The starting design is a 68-residue minibinder that lays one strand and one helix against its target, a ferredoxin from the TACK group of archaea.

Target sequence: MPYIYADPSRCTGCEICVLTCSFTYFKVLNPKKARLRVVRMEPAIDLVIACRNCEKAPCMEACPNEAIKRTSKGIIVIDEGRCDGCGRCIEACPLDAIHIPPNGRAPIKCVACGACVQACPVGCLKIAYSFEEAFEKRRNYAERLKEIVLNLRSGG

Starting binder sequence: QDHGFYIEITYEHGGRPMPLRAEVPSRDRRRHLRLAARFIAYRMRRELGRDLSVEEIFRRLLREVRQQ

Predicted complex (target, then binder):
């Protein structure tokens, strides 16, 4: 299932991806109209929150109007014509990756379009297709940190 | 929201005006304007080769909001 992955070791928290997203879909610069967001985690780690298009999609199971469906490419989409704005999908998402934009009737979420990947000034974003690919990058980062700490303790 | 403002910033690219519209809510006004200023500075550098100060863009945006 395709989704936007951000390497937390490289993200600067600049939010250019957020404004790129809002401009792509709404033609305005408004972070509340973006389909992804950046959350600051202490100490000084910035995380990109975007829908993962989960295999088990709690948002689809929660929708009483069958407005939420999966495309052949594995992207979860919300049919605004069927959606009544009840917000059950928002409450069901374990990642808090779904929200109703200002003046919106239906929720929005990341659909892995890649516009943010092209815009990132430090190149920390990519479209990932499996948990193992994303997990490998996190593991490599952790191993590098361990080596740095061990070198410092050994008096290098 | 009821107290929000819309501003348009126009710059030229290839001799054509290119408007950028920002929505500036009453709450979080300064944060919203700073993000917009950063985005504009980045885009101007990437697309037009122009290095503009984020701070100068931010102050220009503040003046636009005051005129509304």
């Amino acid at each position: 299932m395709p989704y936007i992955y951000a390497d937390p070791s490289r993200c600067t928290g600049c939010e250019i991806c957020v404004l790129t997203c809002s401009f792509t879909y709404f033609k305005v610069l408004n972070p509340k109209k973006a389909r992804l967001r950046v959350v600051r985690m202490e100490p000084a780690i910035d995380l990109v929150i975007a829908c993962r298009n989960c295999e088990k999609a709690p948002c689809m199971e929660a929708c009483p109007n069958e407005a939420i469906k999966r495309t052949s490419k594995g992207i979860i989409v919300i049919d605004e014509g069927r959606c009544d704005g009840c917000g059950r999908c928002i409450e069901a998402c374990p990642l808090d990756a779904i929200h109703i934009p200002p003046n919106g009737r239906a929720p929005i979420k990341c659909v892995a379009c890649g516009a943010c990947v092209q815009a990132c000034p430090v190149g920390c974003l990519k479209i990932a297709y499996s948990f193992e690919e994303a997990f490998e990058k996190r593991r490599n980062y952790a191993e590098r940190l361990k080596e740095i700490v061990l070198n410092l303790r050994s008096g290098g | 929201q009821d107290h929000g403002f819309y501003i348009e910033i126009t710059y030229e690219h290839g001799g054509r005006p290119m408007p950028l519209r920002a929505e500036v809510p009453s709450r979080d006004r300064r944060r919203h304007l700073r993000l917009a200023a950063r985005f504009i500075a980045y885009r101007m550098r990437r697309e037009l080769g122009r290095d503009l100060s984020v701070e100068e863009i931010f102050r220009r945006l503040l003046r636009e909001v005051r005129q509304q």

On the binder's second strand, R21 and E23 form backbone hydrogen bonds with target L29, and E23 also engages target N30 and K33. The first helix sets H32, L35, F39 and Y42 against a largely nonpolar target surface that includes I16, L19, P31 and P121. All complex structures here are predictions, and effects on binding are computed from their interfaces, not measured.

## Design 1

R21K/L62E ranks far higher than the start and becomes the incumbent, the design on which further substitutions are made. K21 keeps the backbone bond to target L29 but gives up arginine's packing against V28, while position 62, on the second helix, has no lasting target contact before or after. Elsewhere, binder L35 reaches target L19, F39 reaches target I16, and R46 hydrogen-bonds to the backbone of target Q118. The first helix may be better seated, though neither substitution can be credited alone.

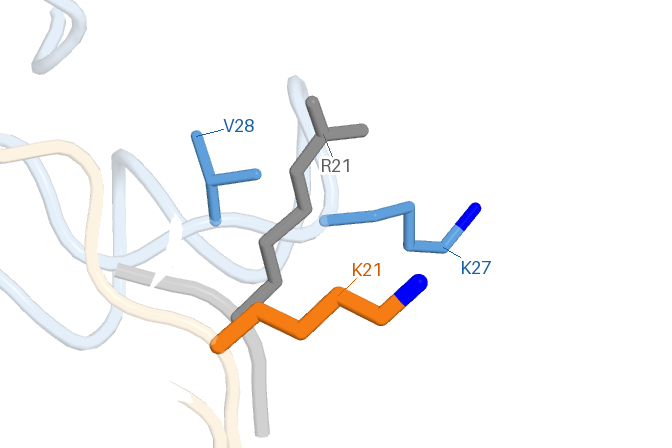
R21K beside target K27 and V28, with the old side chain gray, the new one orange and target residues blue. Only one of the repeated predictions is pictured each time, with dashes for its possible hydrogen bonds; only those that persist from model to model count as bonds in the text.

## Design 2

With L20F, computed binding goes up, and the substitution is kept. Leucine rested against target F23, whereas phenylalanine finds no stable partner. The benefit may be indirect, since binder F39 now meets target F23 and binder I40 meets target L29.

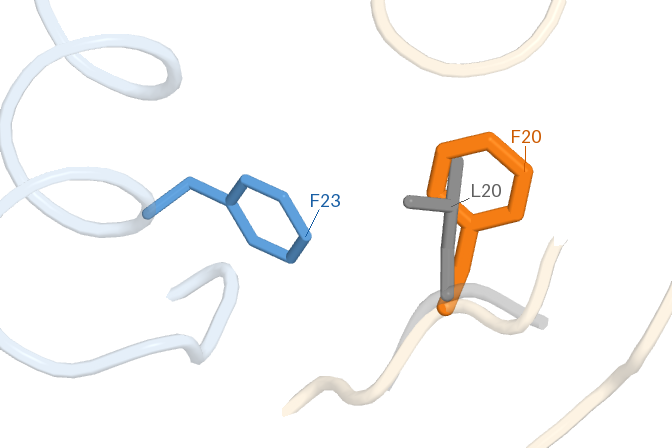
L20F near target F23.

## Design 3

K21F/E23R ranks far below the incumbent. No reliable complex is predicted, so the new contacts are unknown. Binder E23 formed a salt bridge with target K33, which arginine would plausibly repel, but K21F may also contribute.

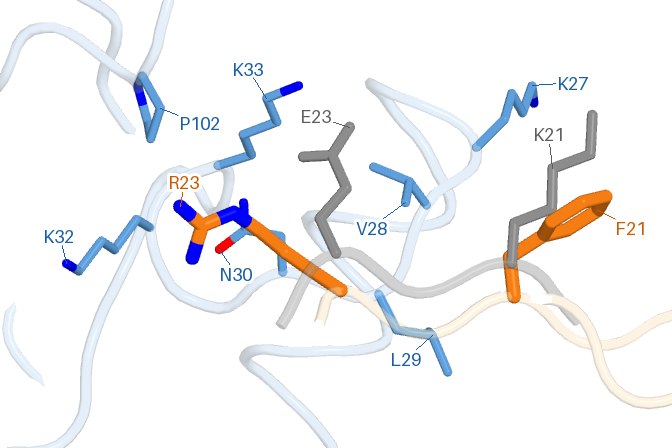
K21F/E23R laid onto the incumbent's pose, with target V28, L29, N30 and K33.

## Design 4

Computed binding drops steeply with F39I/R46L, and the binder's placement becomes uncertain. F39 spanned target I16, L19, T20, F23 and L29, a patch that the smaller, branched isoleucine probably covers poorly. Leucine also lacks the polar group with which R46 bonded to target Q118.

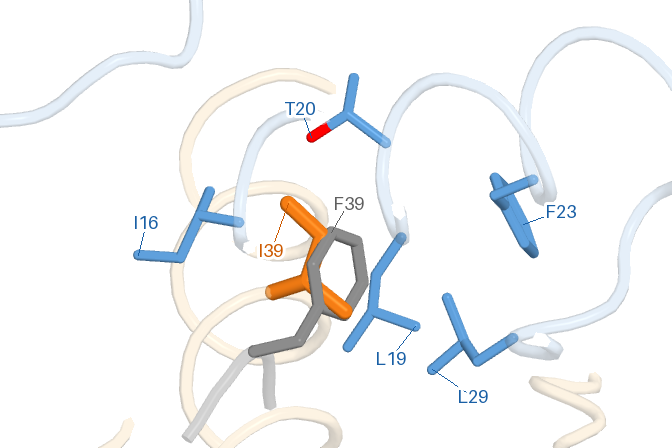
F39I among target I16, L19, T20, F23 and L29.

## Design 5

A22L/H32F/L35W/F58Y ranks higher and takes over as the incumbent. L22 presses on target L29, which alanine only grazed, and F32 adds that same leucine to its contact with target P31. Where L35 met only target E15, W35 also covers target V18, L19 and P31 and hydrogen-bonds to the E15 backbone. Position 58 stays out of the interface.

Binder D2 gains a salt bridge to target K32 and F20 settles against target F23, while R31 loses its salt bridge to target E15 and R38 its bond to the backbone of target C14. Fuller nonpolar packing seems to outweigh these losses, although the share of each substitution is unknown.

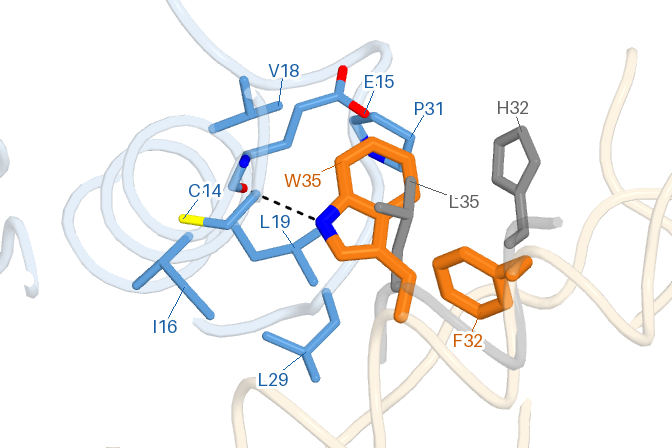
H32F/L35W with target E15, V18, L19, L29 and P31.

## Design 6

R46K leaves the ranking about level and is not adopted. Lysine preserves the hydrogen bond to the backbone of target Q118 but no longer lies against A119, suggesting that this packing matters little.

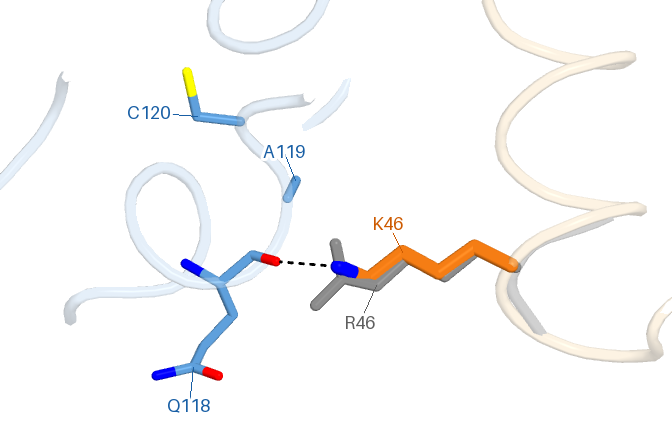
R46K beside target Q118, A119 and C120.

## Design 7

A36F sends computed binding sharply down. Alanine sits just within reach of target L19 and L29, and with phenylalanine the prediction finds no convincing arrangement. The gap is probably too small for a ring.

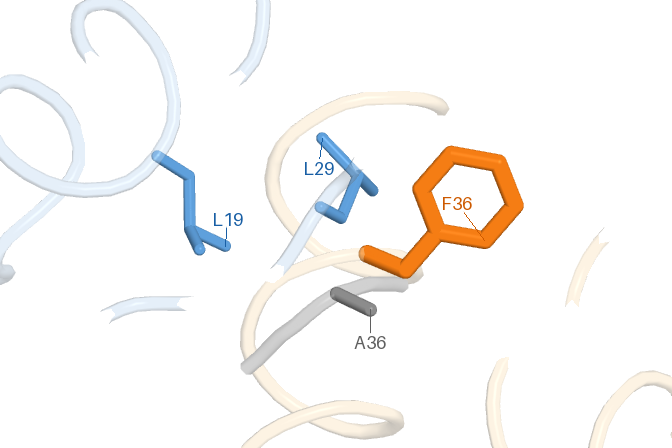
A36F laid onto the incumbent's pose, near target L19 and L29.

## Design 8

Q1H ranks about the same, so the incumbent stands. The terminal glutamine only brushed target N103, and histidine makes no persistent contact, so little appears to be at stake here.

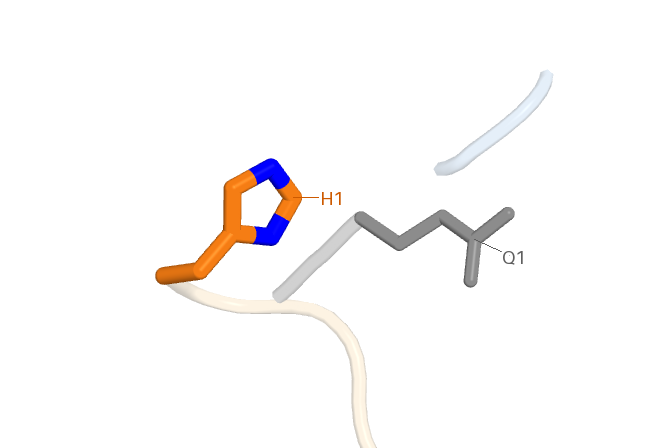
Q1H, with the old binder laid onto the new pose and no target residue close enough to draw.

## Design 9

Computed binding is essentially unchanged by F20Y, which is not carried forward. Either ring rests on target F23. The salt bridge from binder D2 to target K32 disappears without evident cost, hinting that it is dispensable.

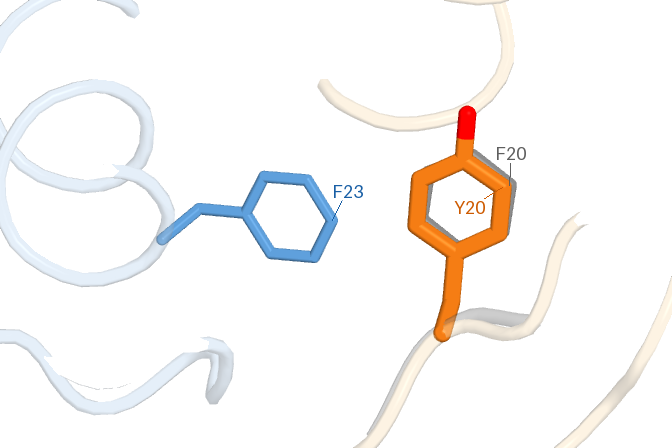
F20Y against target F23.

## Design 10

D2I/K21I/L22F/E23R ranks much lower and yields no trustworthy pose. It removes the acidic partners of target K32 and K33 while altering the side chains that met target V28 and L29. Charge reversal at binder position 23 is again a suspect, but as in design 3 it is not tested alone.

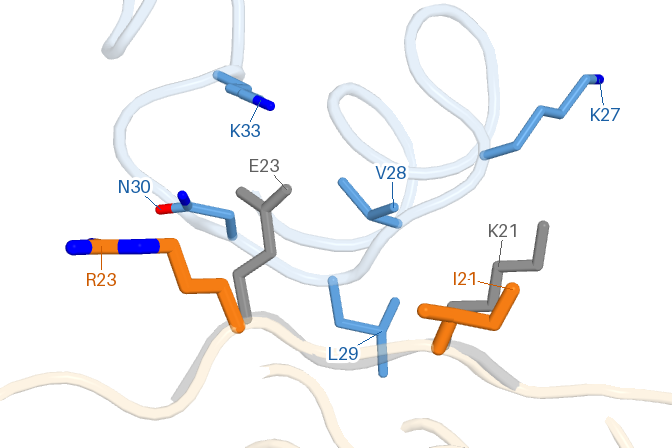
K21I/E23R laid onto the incumbent's pose, with target V28, L29, N30 and K33.

## Design 11

With W35E/R46K, computed binding goes down. K46 still bonds to target Q118 and was neutral by itself, which points to W35E. Glutamate forfeits tryptophan's broad packing and hydrogen bond and puts a negative charge near target E15, where repulsion is likely. Binder F39 also loses touch with target I16.

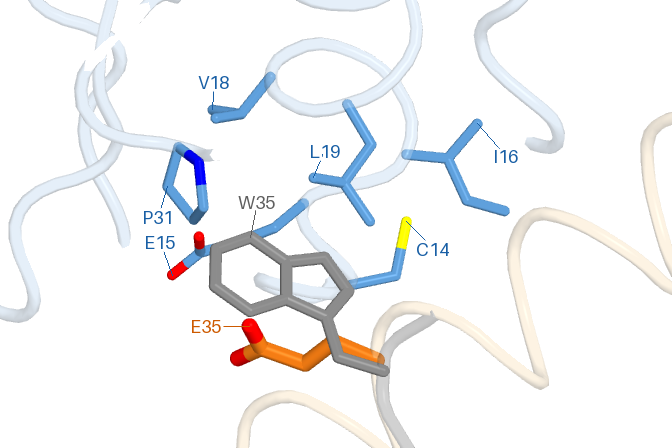
W35E with target E15, V18, L19 and P31.

## Design 12

K21N/F32Y ranks lower than the incumbent. N21 retains lysine's contacts and adds a hydrogen bond to the backbone of target K27. Y32 bonds to the backbone of target L29 but abandons the packing on L29 and P31. The new bonds may not repay the lost nonpolar contact, though the two substitutions cannot be separated.

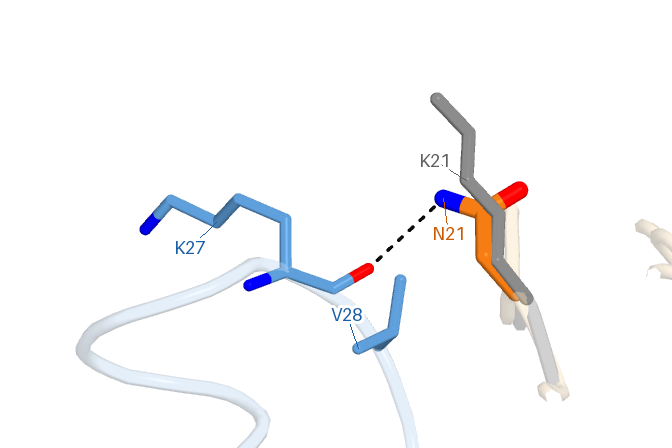
K21N beside target K27 and V28.

## Design 13

A large fall in computed binding follows F20Y/F32D/R43V/R46I, with no dependable model of the complex. F20Y alone was tolerated, so suspicion falls on the others. Aspartate brings charge to the site facing nonpolar target L29 and P31, valine shortens a side chain that lay on target F23, and isoleucine cannot make arginine's bond to target Q118.

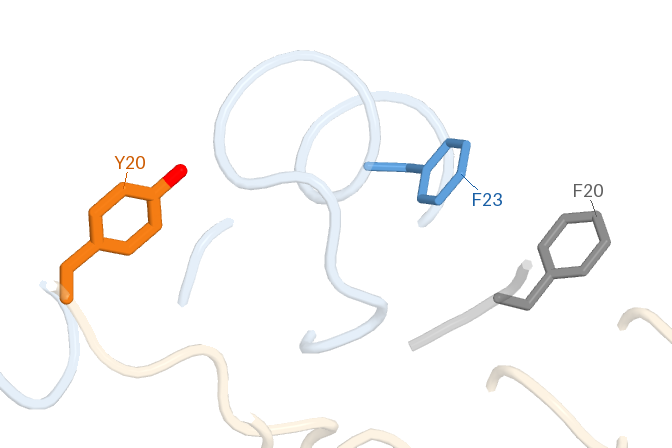
F20Y laid onto the incumbent's pose, next to target F23.

## Design 14

R16K/R46K ranks roughly level with the incumbent, which is retained. Neither residue at binder position 16 holds a target contact, and K46 once more maintains the bond to the backbone of target Q118.

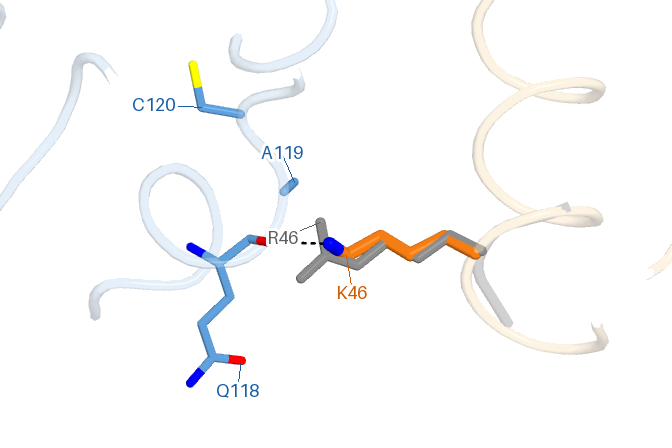
R46K with target Q118, A119 and C120.

## Design 15

D2E/F39N ranks far lower, and the binder cannot be placed with confidence. D2E conserves the charge that paired with target K32. F39N is the likelier cause, as it offers a small polar amide to the hydrophobic patch that the ring covered.

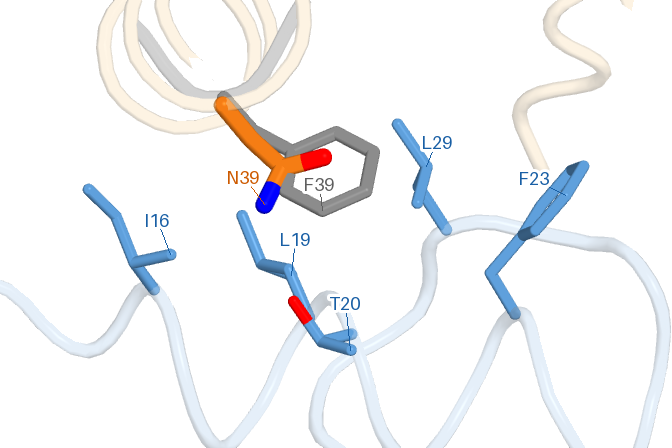
F39N among target I16, L19, T20, F23 and L29.

## Design 16

Computed binding falls a long way with F32I/F39E. No credible pose emerges, but both rings that touched target L29 are gone. Burying glutamate near target I16 and L19 should be costly, and isoleucine may fit target P31 less well.

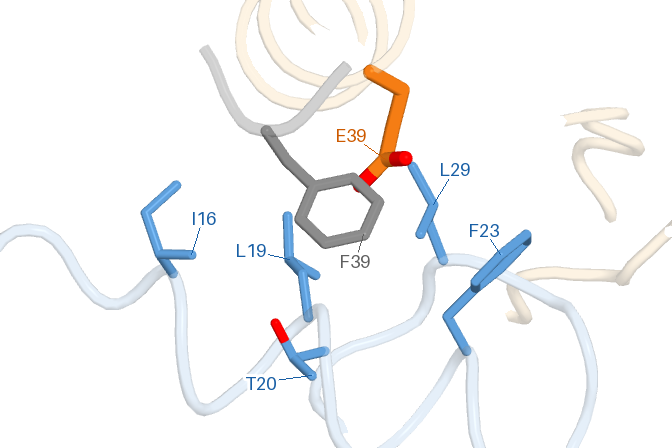
F39E laid onto the incumbent's pose, among target I16, L19, T20, F23 and L29.

## Design 17

Q1L/P19M/K21I/F39Y ranks far beneath the incumbent. L1 loses a glancing contact with target N103, M19 skims target F23 as proline did, and I21 keeps lysine's contacts. Y39 holds most of its patch but loses target F23, while binder D2 and I40 part from target K32 and L29, respectively. The added hydroxyl may be unwelcome, yet these modest shifts do not fully explain so large a drop.

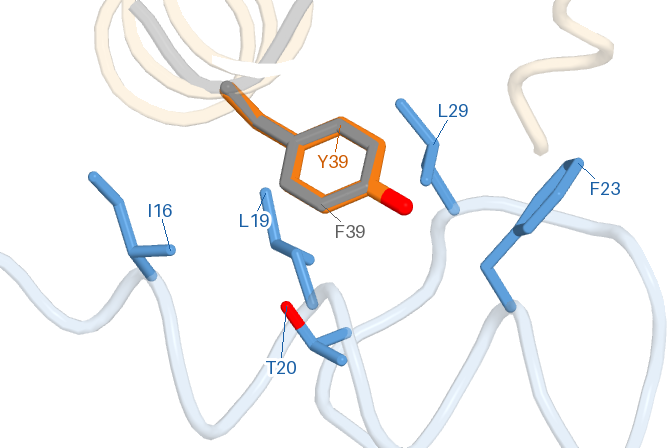
F39Y with target I16, L19, T20, F23 and L29.

## Design 18

E23D/I40L takes computed binding down markedly. D23 still engages target N30 and K33, but loses the packing on V28 and the backbone bond to L29. L40 drops isoleucine's contact with target L29, and binder F39 leaves target I16. Both substitutions conserve chemistry, so side-chain length or branching seems to matter at one or both positions.

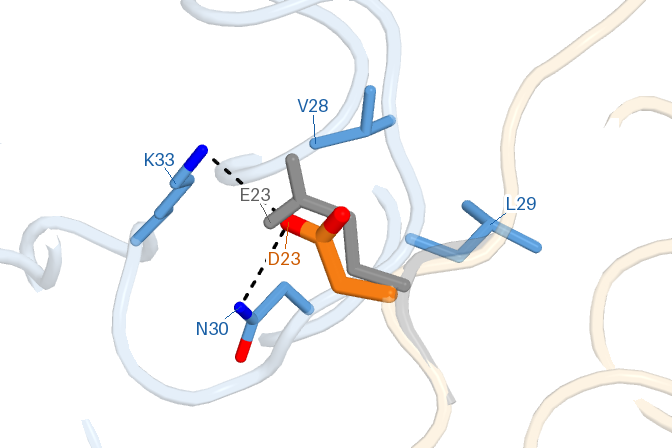
E23D beside target V28, L29, N30 and K33.

## The final design and the target's preferences

Design 5 is the best overall and ranks far higher than the start, with a confidently predicted interface. It carries L20F/R21K/A22L/H32F/L35W/F58Y/L62E.

Final binder sequence: QDHGFYIEITYEHGGRPMPFKLEVPSRDRRRFLRWAARFIAYRMRRELGRDLSVEEIYRRLEREVRQQ

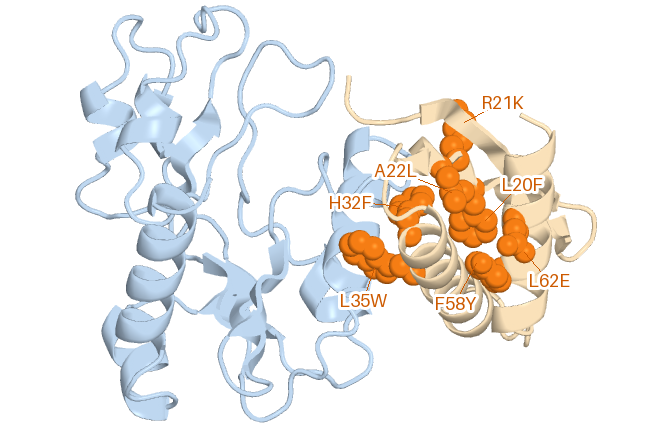
The final complex, with the target pale blue, the binder pale orange and side chains that differ from the start as orange spheres.

The predictions favor a binder whose strand pairs with the backbone of target L29 through positions 21 and 23, with leucine between them and glutamate at 23 reaching target N30 and K33. Binder position 20 accepts phenylalanine or tyrosine against target F23.

On the helix, they favor large hydrophobic side chains: F39 across the central patch, W35 over target E15, V18 and L19, and F32 and I40 around target L29. Binder Y42, never varied, covers target I16, A119 and P121, and either arginine or lysine at 46 supplies the bond to target Q118.

The clearest things to avoid are a bulky ring at binder position 36 and negative charge at 35. Designs that replace F39 or E23, or put tyrosine or aspartate at 32, also rank lower, although that evidence comes entirely from combined substitutions.